Side-chain replacements in a minibinder designed against a mycobacterial monooxygenase

The target was the antibiotic biosynthesis monooxygenase from Mycobacterium.

Target sequence: MPITVILELKFKPEAVAAGRELMARALQDTRAFDGNLRTDVLVDEDDETHWLIYELWETVEHDEAYRRFRAGAGRLTELPPLLAAAPVKSRYVTTDI

Starting minibinder: HSEEEEELEEELFELLEDFQMELMMKFMEIFEDNPDLDEEVYQRLWSEAVDEAEEIFREAVEESPGNPEAVEEAFQALLEKYVEKLAERAQ

Predicted complex (target, then binder):
Amino acid sequence: MPITVILELKFKPEAVAAGRELMARALQDTRAFDGNLRTDVLVDEDDETHWLIYELWETVEHDEAYRRFRAGAGRLTELPPLLAAAPVKSRYVTTDI
Amino acid sequence: HSEEEEELEEELFELLEDFQMELMMKFMEIFEDNPDLDEEVYQRLWSEAVDEAEEIFREAVEESPGNPEAVEEAFQALLEKYVEKLAERAQ
């Protein structure tokens, strides 16, 4: 069953350009990762520092393997200094409603 | 791997994720109070701390069954170590 992950980011205002460059590189890996069905960057229309990263994964196990990658070899060490707040991550199950 | 070993490994991995988030939050607090700190110091100390935490995680998984309480204690000590290192660079 597909799993949706939403990663909420809040950039420092002066770091938005750096954030765009970093995330463009990082999400190449995300989109290429086994079981990634879709990854979109959504930017708040009223606040360019407020982003949502939408990720659709084929299964929970695919998401878990990706999480292991980002906790280890795929760590984004350049990202935390660009942020004004800790990331917020949430996970959702798709239903047939 | 047995279901019990897989469940334990996931528990240990969640501890690793919790450590990384807590470290990030504490580092952000220090940088809010010290905006002149170099981002490269943040990146370097962050990377060092997470490398140590990953090693603790990997060793615990290999020891099967690992000990979540021992890992949690080690992560708390590591957190204190790196928060202090960053705070010293802020002085």

All structures and outcomes described here were computed predictions of the binding interface rather than measurements.

The first trial, F13D+Y42M, altered both contacting helices of the binder. Phe13, in the first, had packed against the target's Arg67, Arg68 and Ala71, and Tyr42, in the second, against its Pro80 and Pro81. Where these replacements were made, predicted affinity fell sharply, and the starting sequence remained the working design. The variant could not be placed reliably on the target, perhaps because two aromatic packing surfaces had been removed at once.

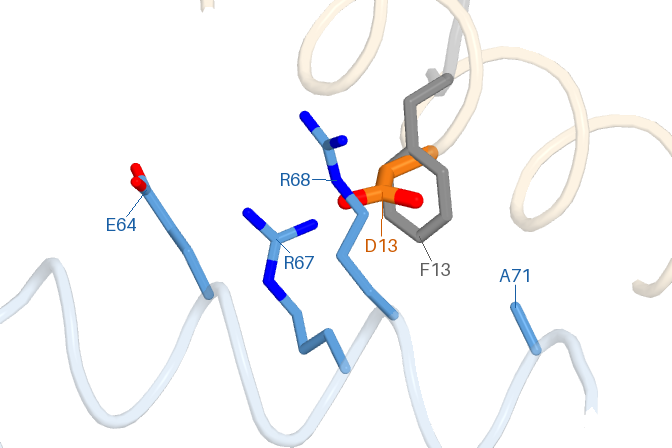
F13D laid onto the earlier design's pose near the target's Glu64, Arg67, Arg68 and Ala71, with the old side chain gray, the new one orange and target residues blue. Each close-up shows one of several predicted models, with close polar atoms joined by dashes; the text counts only contacts that most of the models share.

Trial 2 made the single replacement M25Q, at a first-helix methionine that rested on the target's Ala86. The variant was predicted to preserve affinity and was not retained. Glutamine only grazed Ala86, which suggested that the methionine's packing had contributed little.

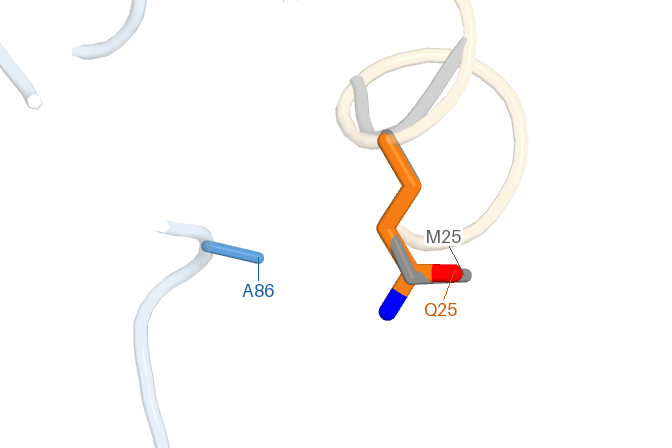
M25Q beside the target's Ala86.

Trial 3 combined Y42F+E54F in the second helix, where Tyr42 lay against the target's Pro80 and Pro81 and Glu54 formed a salt bridge with its Arg75. Scoring suggested better binding, and the variant became the working design. Phe42 kept both proline contacts, while Phe54 packed on the target's Ala71 and Gly72, small residues that leave room for a ring. Elsewhere the binder's Glu39 paired with Lys12, its Gln43 packed against and hydrogen-bonded to Thr77, and its Gln20 left Ala71. Added nonpolar burial plausibly helped, although neither replacement was tested alone.

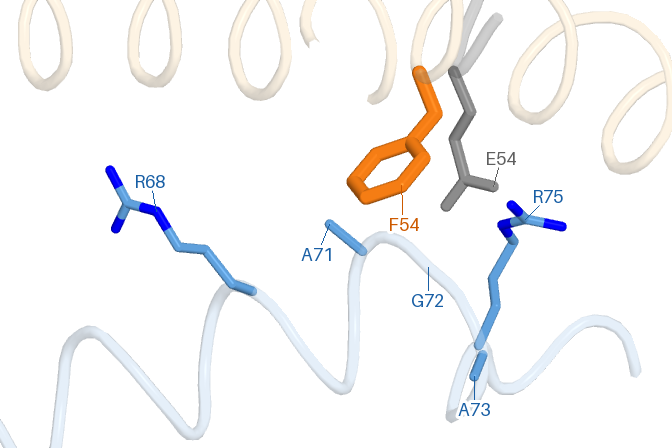
E54F with the target's Arg68, Ala71, Gly72, Ala73 and Arg75.

In trial 4, E10Q+S47D, the binder's Glu10 had sat near the like-charged Glu64 of the target, and its Ser47 had touched Thr77. In silico, the pair looked like an upgrade and was carried forward. Gln10 hydrogen-bonded to the target's Arg68, and Asp47 formed a salt bridge with Arg75 while still touching Thr77, although the binder's Gln43 lost its hydrogen bond to that threonine. Relief of repulsion and the new charge pair could each have contributed.

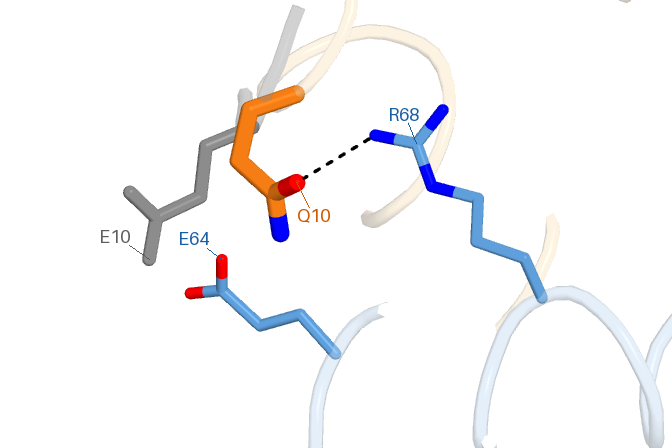
E10Q with the target's Glu64 and Arg68.

Trial 5, M21F+W46Y, replaced a methionine that packed on the target's Pro87 and a tryptophan that packed on its Thr77. With these replacements, modelled affinity slipped, and the working design stood. Phe21 met Ala86 instead of Pro87, Tyr46 stayed on Thr77, and the binder's Gln20 and Met24 gained contacts with Ala71 and Ala86, respectively. Losing the proline contact or shrinking the ring at position 46 may have outweighed those gains.

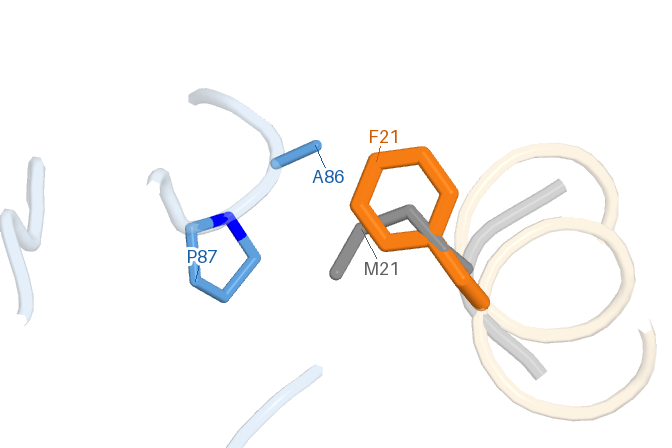
M21F with the target's Ala86 and Pro87.

Trial 6 introduced E9M+F13Y in the first helix. Glu9 had both packed and formed a salt bridge with the target's Arg68, and Phe13 had covered Arg67, Arg68 and Ala71. The variant was predicted to be strongly affinity-lowering and was discarded. No dependable binding arrangement emerged, so the cost of removing the acid could not be separated from that of adding a hydroxyl to the ring.

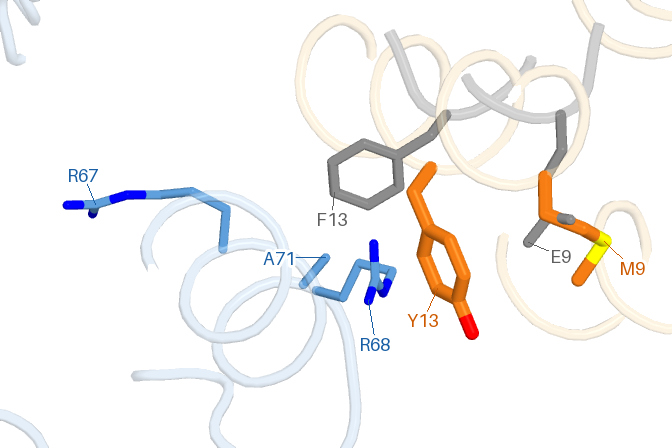
F13Y and E9M with the target's Arg67, Arg68 and Ala71.

Trial 7, F13E+D51E, changed the same phenylalanine together with Asp51, a salt-bridge partner of the target's Arg75. Scoring suggested much poorer binding, and neither replacement was kept. The model again found no convincing complex. Since D51E preserved charge, the lost ring was the likelier cause: an acid can attract arginines, but cannot cover the hydrocarbon parts of their side chains as phenylalanine does.

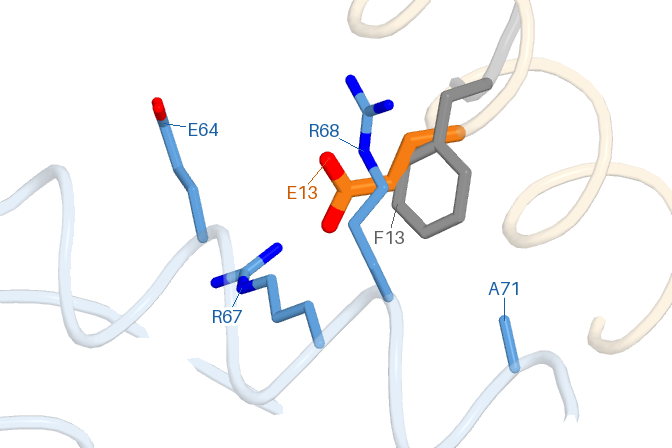
F13E laid onto the earlier design's pose near the target's Glu64, Arg67, Arg68 and Ala71.

Trial 8 applied M21K+D51R to the binder residues that packed on the target's Pro87 and paired with its Arg75, respectively. The computational check indicated a downgrade, leaving the working design unchanged. Lys21 made no lasting contact, and Arg51 lay against Arg75, probably turning attraction into repulsion. Contact with the target's Ala86 also passed from the binder's Met25 to Met24. As in trial 5, replacing Met21 had cost its contact with Pro87.

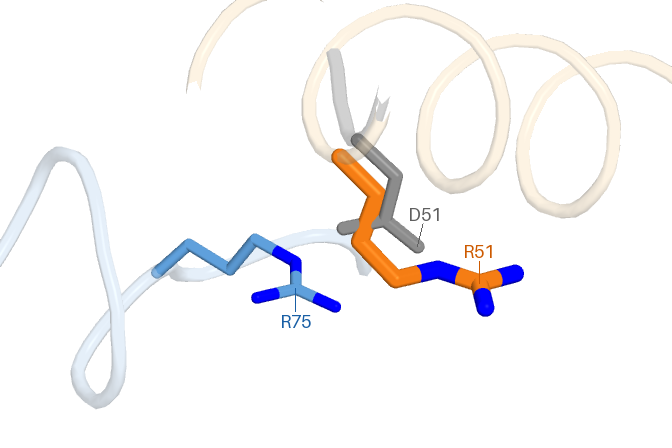
D51R beside the target's Arg75.

In trial 9, E17M+E39L, the first-helix Glu17 had formed a salt bridge with the target's Arg67, and the second-helix Glu39 had leaned on its Pro81. Where both were replaced, predicted affinity dropped steeply, and the variant was set aside. Leu39 still met Pro81, but Met17 only brushed Ala71. The binder also lost the hydrogen bond from Gln10 to Arg68 and the packing of Gln43 on Glu78. Polar contacts appeared to have been given up for little new burial.

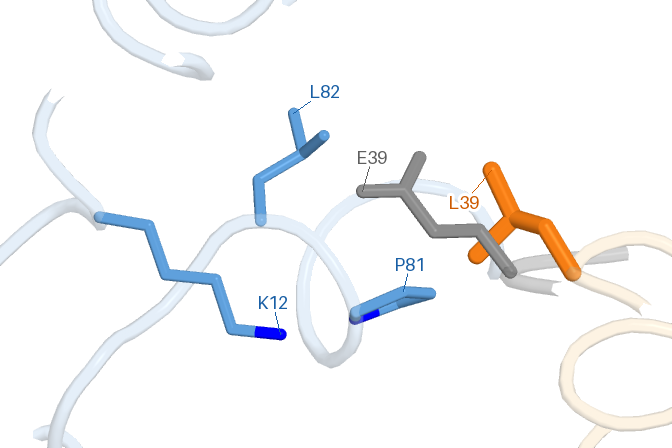
E39L with the target's Lys12, Pro81 and Leu82.

Trial 10, M24F+M28G, concerned two methionines a turn apart in the first helix. Met24 had contacted the target's Pro80 and Pro87, and Met28 its Leu83, Ala85 and Ala86. The variant was classed as strongly affinity-lowering in the predictions and was dropped. Its position on the target was uncertain. Glycine removes a packing side chain and tends to destabilize helices, while a rigid ring may have fitted poorly between the prolines.

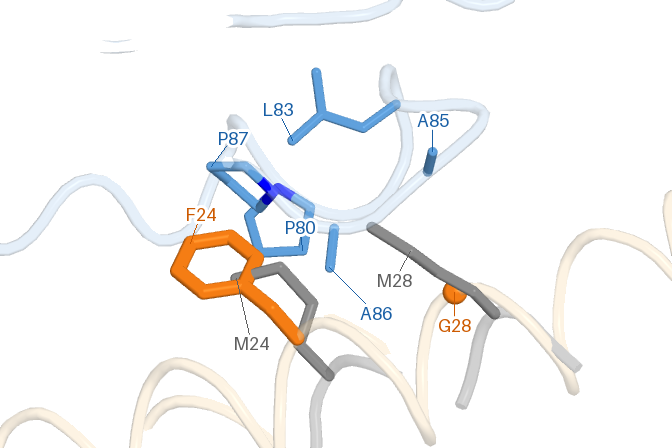
M24F and M28G with the target's Pro80, Leu83, Ala85, Ala86 and Pro87.

Trial 11 made Q10W+Q43L. Gln10 had hydrogen-bonded to the target's Arg68, and Gln43 had packed along its Thr77 and Glu78. Scoring pointed to far weaker binding, so the working design was kept. With no trustworthy complex to inspect, the cause was unclear, although bulky tryptophan may have been difficult to accommodate among the target's charged side chains.

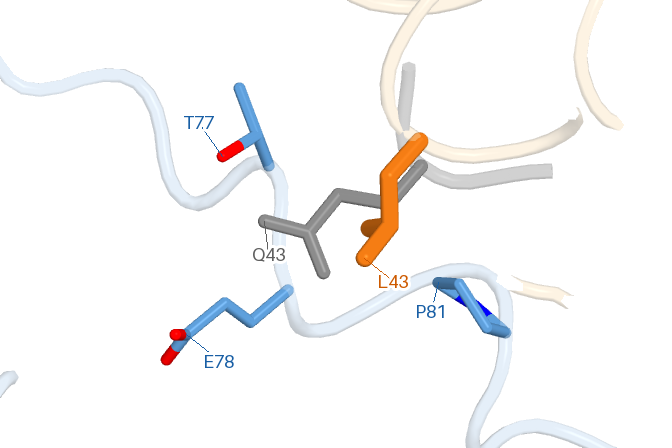
Q43L with the target's Thr77, Glu78 and Pro81.

Trial 12, F13H+D47Y, replaced the ring covering the target's Arg67, Arg68 and Ala71, and the aspartate that paired with its Arg75 and touched Thr77. Checked in silico, this looked like a large downgrade and was not adopted. The binder had no well-defined placement. Histidine is smaller and more polar than phenylalanine, and tyrosine cannot form a salt bridge, so either could have been responsible.

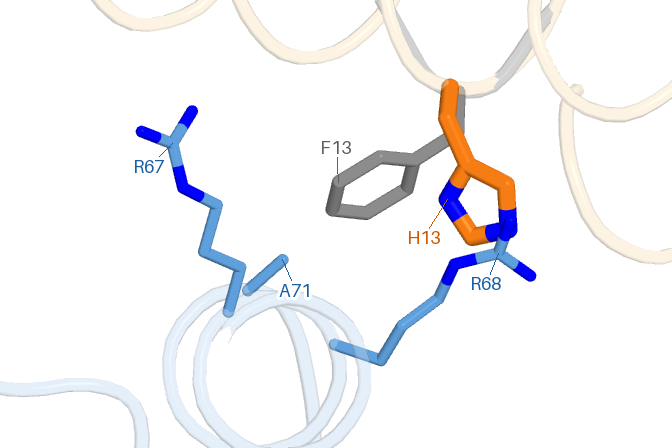
F13H laid onto the earlier design's pose near the target's Arg67, Arg68 and Ala71.

Trial 13 paired F13W+M25L, changing the binder's contact with Arg67, Arg68 and Ala71 of the target and its methionine against Ala86. With this pair, computed affinity declined, and the working design stayed. Leu25 preserved the Ala86 contact. Trp13 held Arg68 and Ala71 but not Arg67, and the binder's Glu9 lost its salt bridge to Arg68. The larger ring seemed to sustain a complex, unlike the other variants at position 13, while disturbing the neighboring arginines.

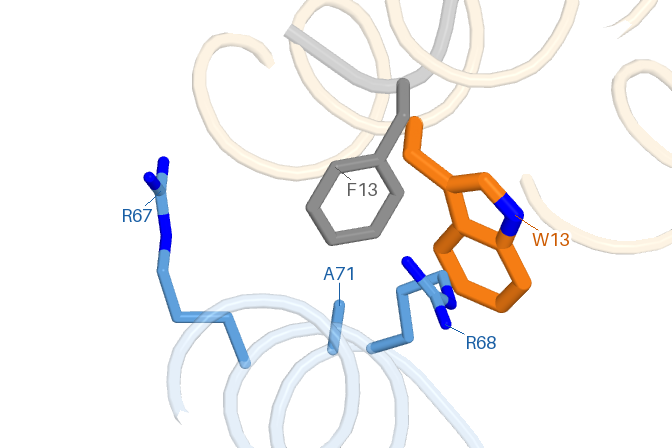
F13W with the target's Arg67, Arg68 and Ala71.

Trial 14 tested M28I alone, where methionine had packed on the target's Leu83, Ala85 and Ala86. The variant was predicted to enhance affinity and became the working design. Ile28 contacted Leu83, Ala84 and Ala85, while the binder's Trp46 lost its contact with Thr77. A compact, branched side chain probably fitted this nonpolar loop more snugly than flexible methionine, a reading consistent with the earlier result for the glycine variant.

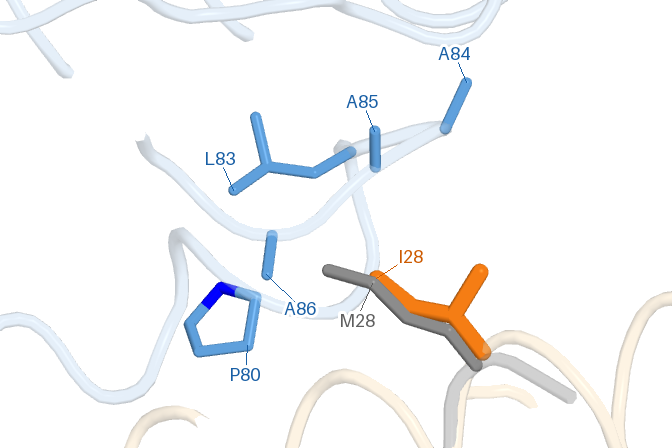
M28I with the target's Pro80, Leu83, Ala84, Ala85 and Ala86.

Trial 15 combined M25Q+F31Y in the first helix. Met25 had rested on the target's Ala86, whereas Phe31 had no persistent target contact. Scoring suggested improved binding, and both replacements were carried forward. Gln25 now hydrogen-bonded to the backbone of Ala86, and Tyr31 remained without a stable contact. The bond offered a plausible explanation, but M25Q alone had been neutral in trial 2, so the gain may have depended on Tyr31 or on intervening replacements such as the nearby Ile28.

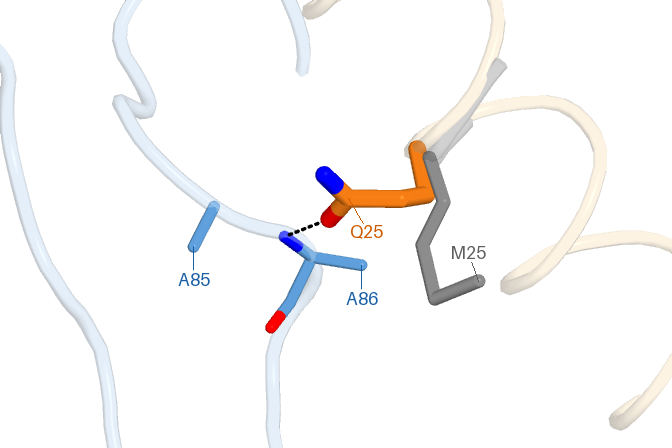
M25Q with the target's Ala85 and Ala86.

Trial 16 made Q43V, at the glutamine lying along the target's Thr77 and Glu78. In silico, predicted binding was essentially unchanged, and the glutamine was retained. Val43 packed on Pro81 instead, while the binder's Phe54 gained contact with Gly72 and its Trp46 lost contact with Arg75. These exchanges apparently balanced, suggesting that position 43 did not require a polar side chain.

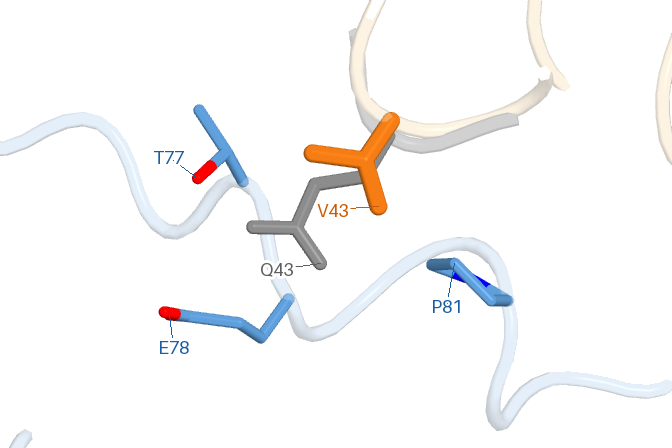
Q43V with the target's Thr77, Glu78 and Pro81.

Trial 17, D38A+V50M, altered a binder loop residue with no regular target contact and a second-helix valine that packed on the target's Arg75. Where these were replaced, predicted affinity was preserved, and the working design did not change. Ala38 made no steady contact either, and Met50 stayed on Arg75. The binder's Tyr31 and Phe54 reached Pro81 and Gly72, respectively, perhaps offsetting the loss of Gln10's packing on Glu64 and Glu39's salt bridge to Lys12.

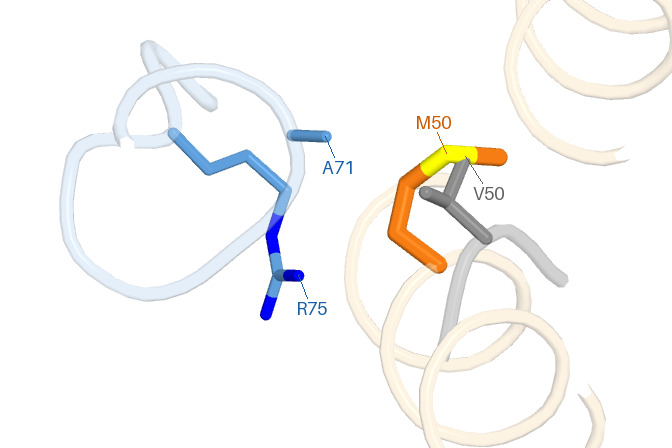
V50M with the target's Ala71 and Arg75.

Trial 18 introduced E39F, at the glutamate paired with the target's Lys12. The variant was predicted to lower affinity and was not kept. Phe39 packed on Pro81 in place of the salt bridge. Because that bridge had disappeared without a net penalty in trial 17, its loss may not have been the whole cause, and a large nonpolar group may also have suited the site poorly.

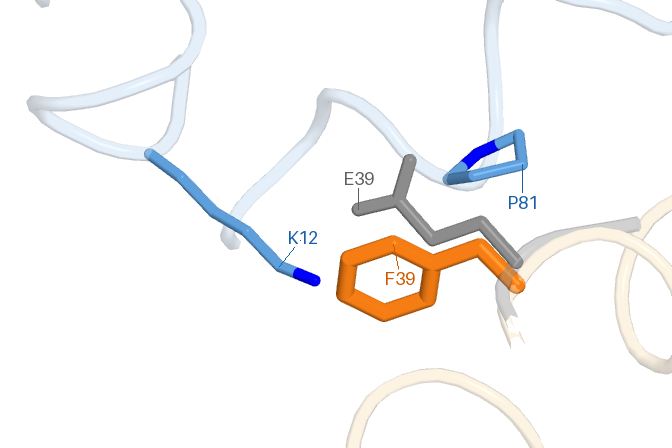
E39F with the target's Lys12 and Pro81.

The best design overall was that of trial 15, which carried E10Q+M25Q+M28I+F31Y+Y42F+S47D+E54F. It had a confidently modelled interface and was predicted to bind far better than the starting minibinder.

Final sequence: HSEEEEELEQELFELLEDFQMELMQKFIEIYEDNPDLDEEVFQRLWDEAVDEAFEIFREAVEESPGNPEAVEEAFQALLEKYVEKLAERAQ

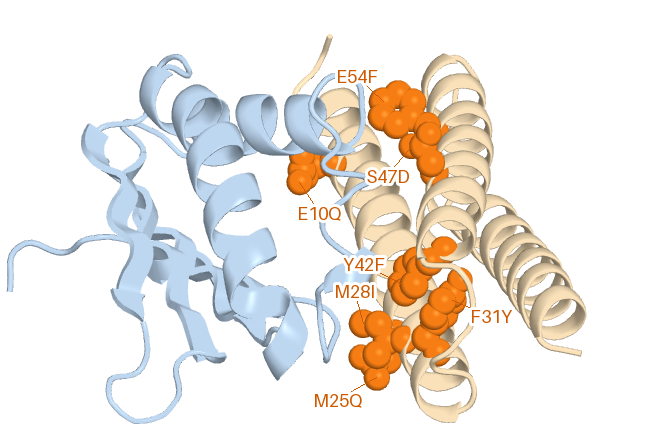
The whole final complex, with the target pale blue, the binder pale orange and side chains that differ from the start as orange spheres.

Taken together, the predictions favored nonpolar packing on the target's proline- and alanine-rich stretch from Pro80 to Pro87. The binder supplied this through Met21, Met24, Phe42, Trp46 and Ile28, the only individually demonstrated gain, with Gln25 bonding to the backbone of Ala86. On the target's helix, the preferred arrangement placed Phe13 across Arg67, Arg68 and Ala71, and Phe54 against Ala71. Around this packing, the predictions favored acids facing the target's basic residues: Glu9 at Arg68, Glu17 at Arg67 and Lys89, Glu39 at Lys12, and Asp47 and Asp51 at Arg75. Neutral Gln10 suited the position beside the target's Glu64, while binder positions 38, 43 and 50 tolerated some variation.

The predictions disfavored every variant that replaced Phe13 or Met21, as well as those with glycine at binder position 28, a positive charge facing the target's Arg75, or nonpolar residues in place of the favored acids. Most of these preferences came from paired replacements, and so described combinations more securely than individual side chains.